# Substitutions at the interface between a nanobody and a bacterial acyl carrier protein

The site on the target, a bacterial acyl carrier protein, posed a problem of mixed chemistry. Methionine and isoleucine side chains lay among acidic, basic and amide groups, spread over helices and loops. A binder had to cover the nonpolar surface while compensating any polar group that it cut off from water.

Target sequence: MQISMQTVKTLFEKIGRNDINENTQDLIGEDIIDSVDMMKLIIEIEKLFNQPLNAKFIIPDNFQDFQSIQKMLEQAMN

Starting binder, a nanobody (VHH) of 122 residues: EVQLVESGGGVVQPGGSLRLSCAASGFTLSDNLMYWYRQAAGIERELIASIISDDYTRYVDSVKGRFTISRDNSENTMYLQMNSLRAEDTGLYYCAAVQFLPGRRGAFLEYWGQGTLVTVSS

The two are predicted to dock like this:
Amino acid sequence: MQISMQTVKTLFEKIGRNDINENTQDLIGEDIIDSVDMMKLIIEIEKLFNQPLNAKFIIPDNFQDFQSIQKMLEQAMN
Amino acid sequence: EVQLVESGGGVVQPGGSLRLSCAASGFTLSDNLMYWYRQAAGIERELIASIISDDYTRYVDSVKGRFTISRDNSENTMYLQMNSLRAEDTGLYYCAAVQFLPGRRGAFLEYWGQGTLVTVSS
Repeated sequence: MQISMQTVKTLFEKIGRNDINENTQDLIGEDIIDSVDMMKLIIEIEKLFNQPLNAKFIIPDNFQDFQSIQKMLEQAMN
Repeated sequence: EVQLVESGGGVVQPGGSLRLSCAASGFTLSDNLMYWYRQAAGIERELIASIISDDYTRYVDSVKGRFTISRDNSENTMYLQMNSLRAEDTGLYYCAAVQFLPGRRGAFLEYWGQGTLVTVSS
């Protein structure tokens, strides 16, 4: 499955973070998203794909920017 | 100290039902990502279900329509209702939690129970 940058943008829009886009970096490393944002984001990921996101993919490196999230989703949602 | 303790496993015939429990202590179950996994002999643990809140549950295809994940926040306990059990459901069932700790370097902490055995055999 191929995941577009617009798909990732839509996930952040659904959690109320329209300020986050494909140029935003270090989401975890700079504390741009908090624990409530993370829970909402994972909810929207699981809703979009109608399947659970395996906990093995829930690591900081997979949530740093749109590119890392995209790559993670392509691996996790085969 | 965080602990997850599974119970409710046993031996059941195909088509039967079991209800598993995962009692949590040391954290609030509803504030965390919660999962059920299972492991048959000789293979890797398999994710089967997740719950983030009472309204946000997801299942892998092999258990959809047969298994239901739920929780009771007043008892800090998660459940897995397993219906229409099949031989391939045999395995050791684990509950797991993932906690996101934002801050200095951001962290995900994983917690696992010791498992409860489910055997489906005629």

All structures and outcomes described here came from computation, not from measurement. Residues were numbered sequentially along each chain rather than by an antibody scheme. Every substitution was made in the parent sequence, meaning the best binder design up to that point.

## 1. S50K

Ser50, in the binder's CDR2, formed a hydrogen bond with target Glu46. Relative to the parent sequence, S50K greatly weakened the predicted association with the target. The variant could not be placed reliably, so its contacts were unknown. Although lysine complements glutamate in charge, its long side chain may not have fitted the space that serine occupied.

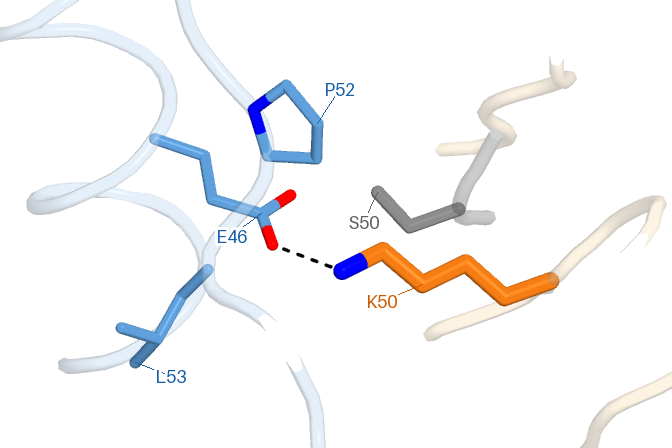
S50K is shown near target Glu46, Pro52 and Leu53, with the old side chain in gray, the new one in orange and target residues in blue. Dashes in these pictures mark polar contacts in a single prediction; some don't hold up in repeat predictions, and the text doesn't count them.

## 2. F108S

Phe108, in the binder's CDR3, rested against target Met38, Ile58, Ile59 and Pro60. When F108S was modeled, it appeared to impair binding. Serine exchanged that packing for a hydrogen bond to the backbone of target Ile58. Elsewhere, binder Val98 reached target Ala55, and binder Phe100 lost target Asp34. The new polar bond probably could not repay the loss of hydrophobic burial.

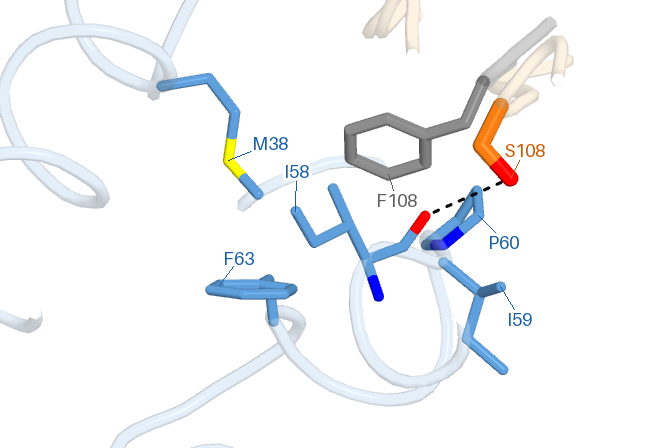
F108S is shown with target Met38, Ile58, Ile59, Pro60 and Phe63.

## 3. S50R

S50R placed arginine where binder Ser50 had bonded to target Glu46. Compared with the parent sequence, its predicted binding was judged far worse. Arg50 did form a salt bridge with Glu46, but binder Arg58 lost its packing against target Asn50, and binder Val60 parted from target Pro52. Together with S50K, this suggested that a long cation here disturbed the surrounding fit, even when its charge found a partner.

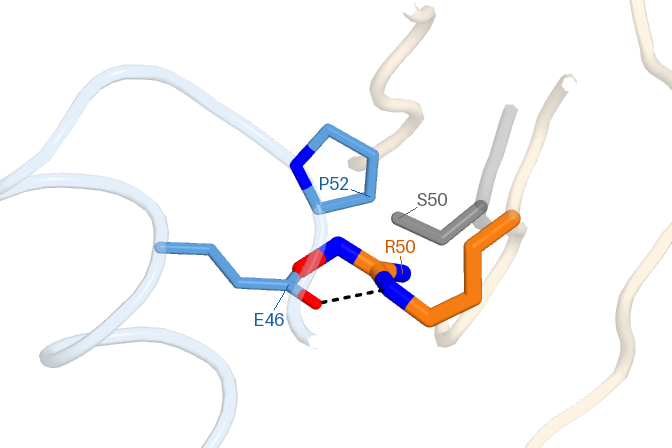
S50R is shown with target Glu46 and Pro52.

## 4. R58D

Arg58, in the binder's CDR2, hydrogen-bonded to the backbone of target Glu46 and lay along Glu46, Lys47, Asn50, Gln51 and Pro52. With R58D, predicted binding deteriorated sharply. Asp58 touched only target Lys47, and the binder shifted: its Leu33 met target Ile43, and its Ile52 and Tyr56 met target Lys40, while its Tyr35 and Tyr37 lost their hold on target Ala55 and Asn54, respectively. A carboxylate close to target Glu46 may have been repelled, displacing the binder.

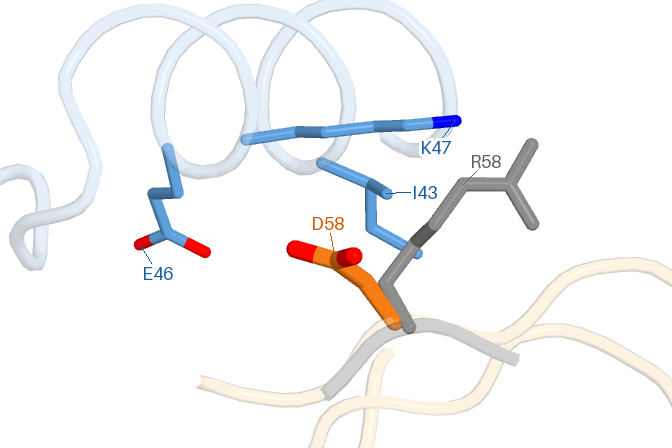
R58D is shown with target Ile43, Glu46 and Lys47, with the parent binder superimposed on the variant's pose.

## 5. Y35R

Tyr35, in the binder's CDR1, sat against target Ala55. The computed effect of Y35R on binding, judged against the parent sequence, was a reduction. Arg35 formed a salt bridge with target Glu46 in a shifted pose, with new contacts to target Lys40 and Ile43. The binder's framework residue Tyr37 lost its hydrogen bonds to target Asn54 and the Ala55 backbone. The ion pair seemed to have come at the cost of the original alignment.

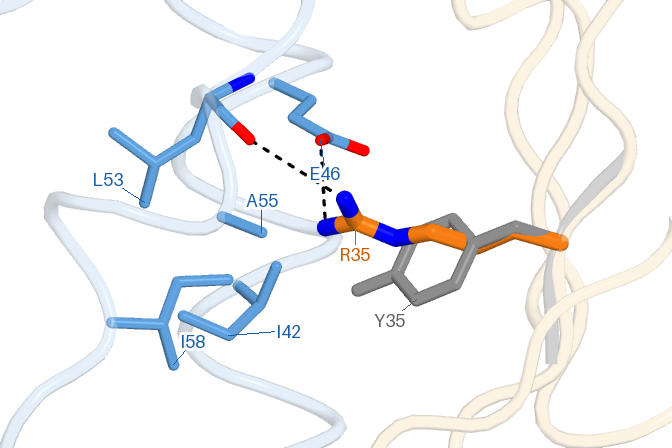
Y35R is shown with target Ile42, Glu46, Leu53, Ala55 and Ile58, with the parent binder superimposed on the variant's pose.

## 6. R58W

R58W put an indole in place of binder Arg58, which had extended from target Glu46 to Pro52. Relative to the parent sequence, it weakened the modeled association. Trp58 kept the hydrogen bond to the Glu46 backbone but packed only against target Lys47. Binder Tyr35 lost target Ala55, and binder Tyr37 lost target Asn54. The broad, rigid ring probably kept the neighboring target loop from seating against the binder.

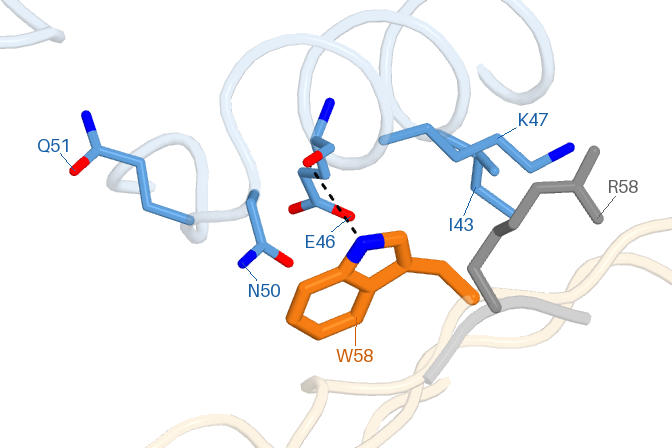
R58W is shown with target Ile43, Glu46, Lys47, Asn50 and Gln51, with the parent binder superimposed on the variant's pose.

## 7. Y35M

Y35M replaced the binder's aromatic contact with target Ala55 by a flexible, nonpolar side chain. In the model, it appeared to impair binding severely. No dependable arrangement of the complex emerged, so contacts could not explain the size of the loss. Hydrophobicity alone was apparently not enough to replace this tyrosine.

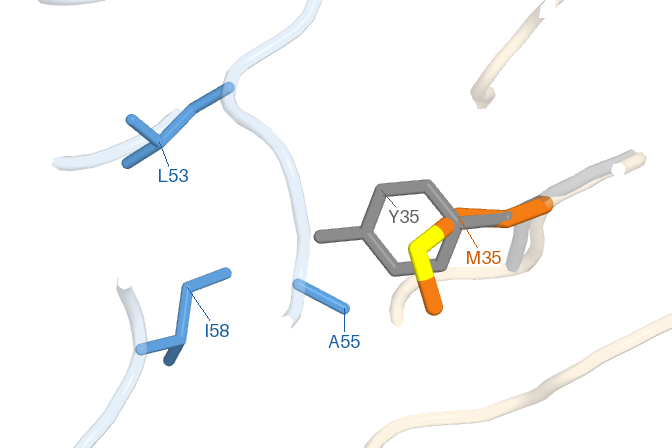
Y35M is shown on the parent's pose, with target Leu53, Ala55 and Ile58.

## 8. F100K

Phe100, in the binder's CDR3, covered target Ile28, Asp34, Ser35 and Met38. The F100K variant was compared with the parent sequence, and its predicted binding was judged far worse. Its position on the target remained uncertain. Despite the nearby aspartate, lysine probably put a charge where the target's isoleucine and methionine favored a nonpolar partner.

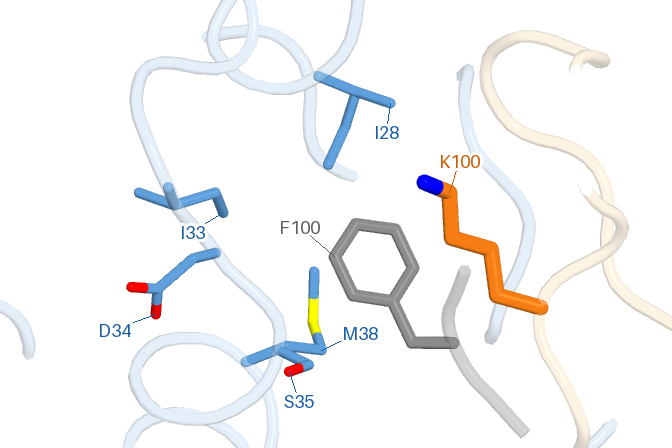
F100K is shown on the parent's pose, with target Ile28, Ile33, Asp34, Ser35 and Met38.

## 9. S53T

Ser53, in the binder's CDR2, had no consistent contact with the target. With S53T, predicted binding improved, and the variant replaced the starting design as the parent sequence. Thr53 only grazed target Ile43, but hydrogen bonds appeared between binder Tyr35 and the backbone of target Leu53, and between binder Arg58 and target Asn50. The direct contact explained little; the branched side chain may instead have steadied CDR2.

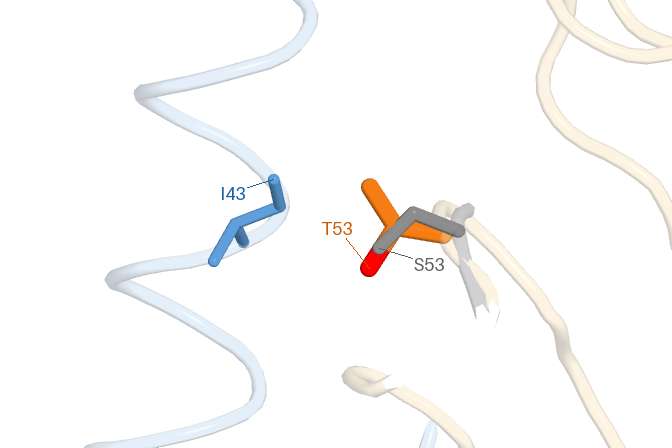
S53T is shown with target Ile43.

## 10. F100L

F100L substituted a smaller hydrophobic group for the binder ring that touched target Ile28, Asp34, Ser35 and Met38. Its predicted effect on binding was neutral, and Phe100 was retained. Leu100 contacted only target Ser35 and Met38, and the bond from binder Tyr35 to target Leu53 disappeared. Nonpolar character therefore seemed to matter more here than aromaticity.

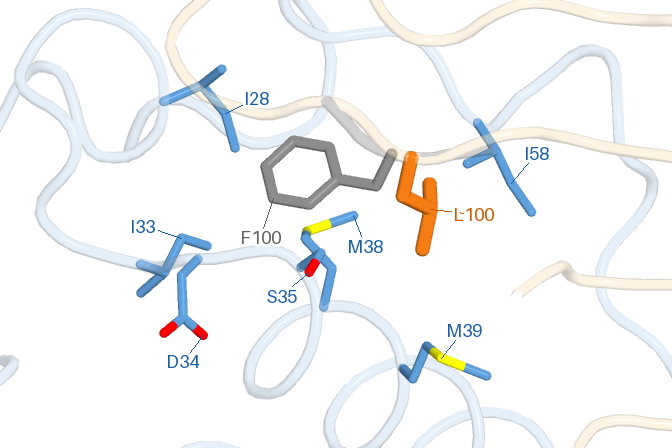
F100L is shown with target residues including Ile28, Asp34, Ser35 and Met38.

## 11. E110H

Glu110, in the binder's CDR3, made only marginal contact with target Ala55. Relative to the parent sequence, E110H strengthened the predicted association and was carried forward with S53T. His110 packed against Ala55 and hydrogen-bonded to the backbone of target Ile58, although binder Tyr35 lost its bond to target Leu53. Imidazole offers a flat surface and can donate a hydrogen bond, which likely suited this loop. Removing a negative charge near an acidic target may also have helped.

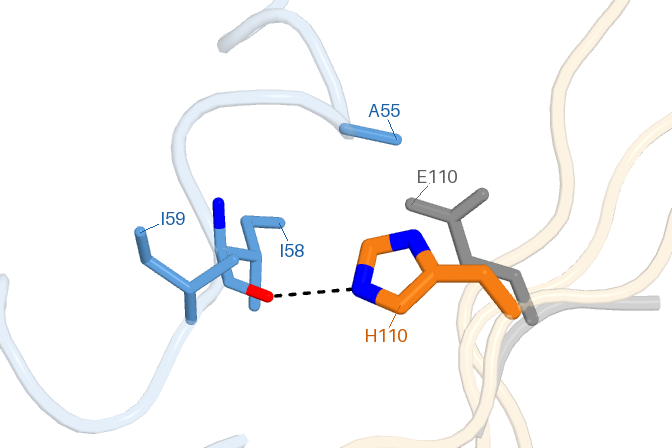
E110H is shown with target Ala55, Ile58 and Ile59.

## 12. F100K

F100K was made again, now alongside S53T/E110H, removing the binder ring that lay over target Ile28, Asp34, Ser35 and Met38. As modeled, it appeared to impair binding greatly. Once more, no reliable complex was obtained. The gains elsewhere evidently did not offset the likely cost of placing a charge against this partly nonpolar patch.

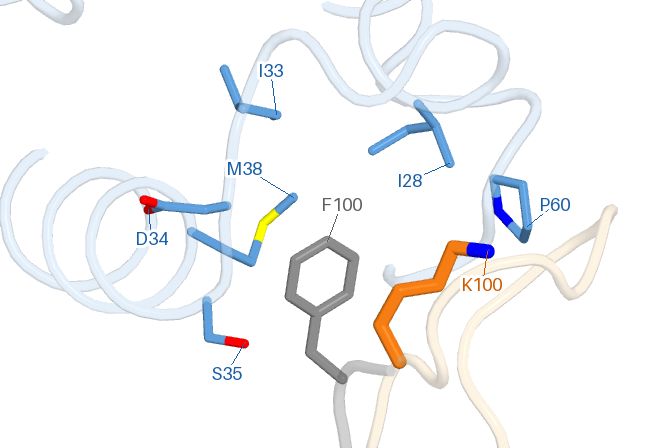
F100K is shown on the parent's pose, with target Ile28, Ile33, Asp34, Ser35, Met38 and Pro60.

## 13. Y35D

Y35D introduced a short acidic side chain where binder Tyr35 had met target Ala55. Against the parent sequence, its computed binding was judged worse. Asp35 scarcely reached Ala55. Binder Phe100 traded target Ile28 and Asp34 for Met39 and Ile58, binder His110 gained packing against target Ile58, and binder Leu33 lost target Met39. Since basic, nonpolar and acidic replacements all fared worse, the shape of tyrosine probably helped to align the interface.

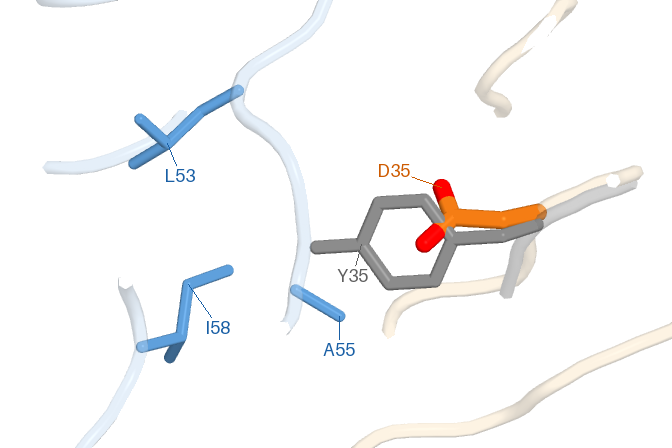
Y35D is shown with target Leu53, Ala55 and Ile58.

## 14. P102Q

In the parent sequence, Pro102 of CDR3 lightly brushed target Asp31 and Ser35. With P102Q, predicted binding held steady, and the substitution was not kept. Gln102 lay against target Asp34, with no other change in contacts. The position was probably peripheral enough that neither the rigid ring nor the new contact mattered much.

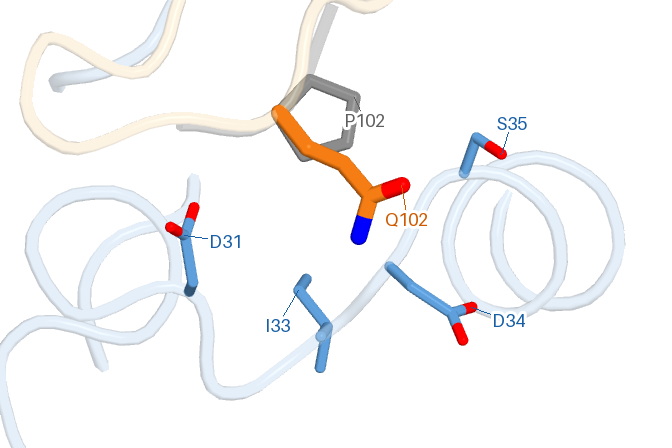
P102Q is shown with target Asp31, Ile33, Asp34 and Ser35.

## 15. Y56H

Tyr56, in the binder's CDR2, leaned on target Ile43 and Lys47. The predicted effect of Y56H on binding was an improvement, and it joined S53T/E110H in the parent sequence. His56 kept the contact with target Ile43 and gave up Lys47 for Glu46, with which it both packed and formed a hydrogen bond. The smaller ring seemed to bring a donor to the carboxylate without displacing other contacts.

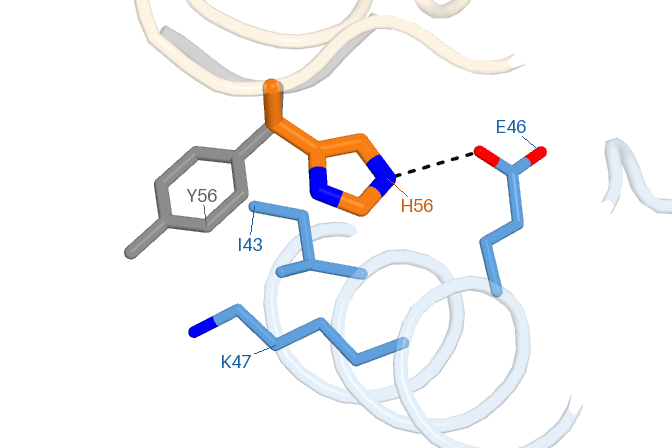
Y56H is shown with target Ile43, Glu46 and Lys47.

## 16. R104P

Arg104, in the binder's CDR3, made a glancing contact with target Asp31. Relative to the parent sequence, R104P did not appreciably alter the predicted association and was not adopted. Pro104 just reached target Gly29. The arginine's charge had apparently contributed little, and the loop seemed able to accommodate proline.

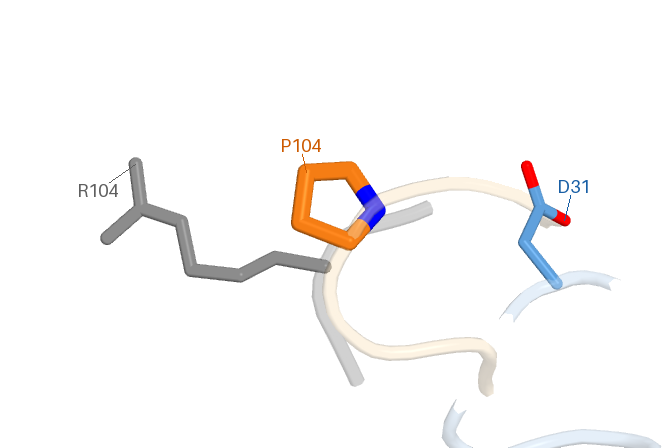
R104P is shown with target Asp31.

## 17. F108M

Binder Phe108 now lay among target Met38, Ile58, Ile59, Pro60 and Phe63. When F108M was modeled, it appeared to leave binding unaffected, so phenylalanine stayed. Met108 kept these partners except Phe63 and added target Ile28. Binder Phe100 moved from target Ile28 and Asp34 to Met39 and Ile58, and binder Arg58 lost target Lys47. Set beside F108S, the result suggested that this patch required hydrophobic bulk but not necessarily a ring.

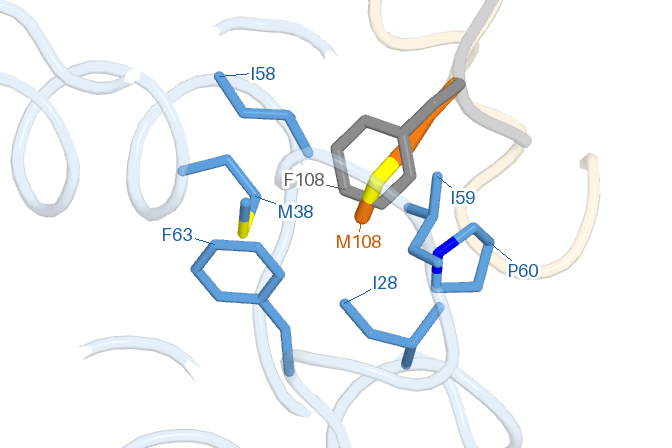
F108M is shown with target Ile28, Met38, Ile58, Ile59, Pro60 and Phe63.

## 18. R58S

R58S shortened binder Arg58, which had hydrogen-bonded to target Asn50 and the Glu46 backbone and also touched Lys47, Gln51 and Pro52. Its predicted binding was judged equivalent to that of the parent sequence, which was retained. Ser58 contacted only target Pro52. Binder Leu33 exchanged target Ile42 for Ile58, and binder His56 lost its packing against target Glu46.

Arginine's extensive contacts thus overstated its apparent value. Aspartate and tryptophan may have done harm through the charge or bulk that they introduced, although they were tested in an earlier parent sequence.

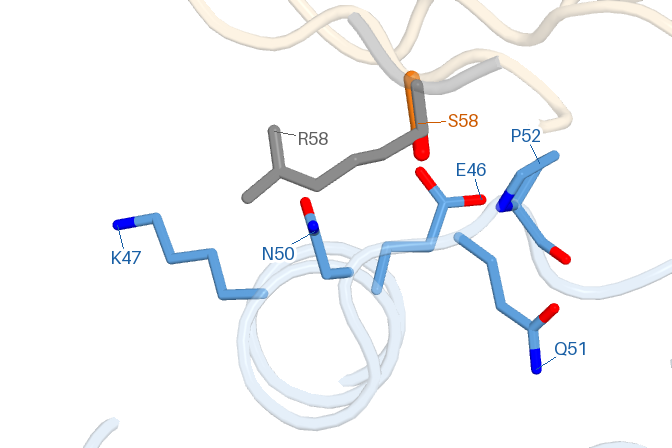
R58S is shown with target Glu46, Lys47, Asn50, Gln51 and Pro52.

## The final design and what the target favored

The best design overall was S53T/Y56H/E110H. Its interface was modeled with confidence, and its predicted binding was far better than that of the starting design.

Final sequence: EVQLVESGGGVVQPGGSLRLSCAASGFTLSDNLMYWYRQAAGIERELIASIITDDHTRYVDSVKGRFTISRDNSENTMYLQMNSLRAEDTGLYYCAAVQFLPGRRGAFLHYWGQGTLVTVSS

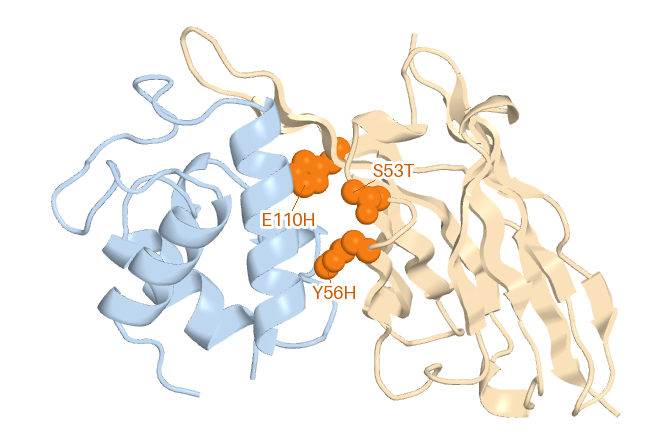
The whole final complex is shown with the target in pale blue, the binder in pale orange and the side chains of S53T/Y56H/E110H as orange spheres.

The predictions favored sizable nonpolar side chains in CDR3 over the target surface around Met38: phenylalanine or leucine at binder position 100, and phenylalanine or methionine at 108. At target Glu46 they favored compact hydrogen-bonding partners, binder Ser50 and His56. Along the target loop and short helix from Asn54 to Ile58, they favored the rings of binder Tyr35 and His110. Threonine was preferred to serine at binder position 53, perhaps indirectly. Binder Leu33 and Ile52 covered target Met39 and Ile42, and framework Tyr37, Leu47 and Val60 met the target between Pro52 and Ala55, but none of these binder positions was varied.

Within the binder, the predictions tolerated Gln102, Pro104 and, in the final background, Ser58. They disfavored long cations at 50, lysine at 100, serine at 108, aspartate or tryptophan at 58, and every tested replacement of Tyr35. Both new salt bridges to target Glu46 came with lost contacts elsewhere and weaker predicted binding. The predicted gains came instead from modest substitutions that added hydrogen bonds while preserving the hydrophobic contacts and the pose.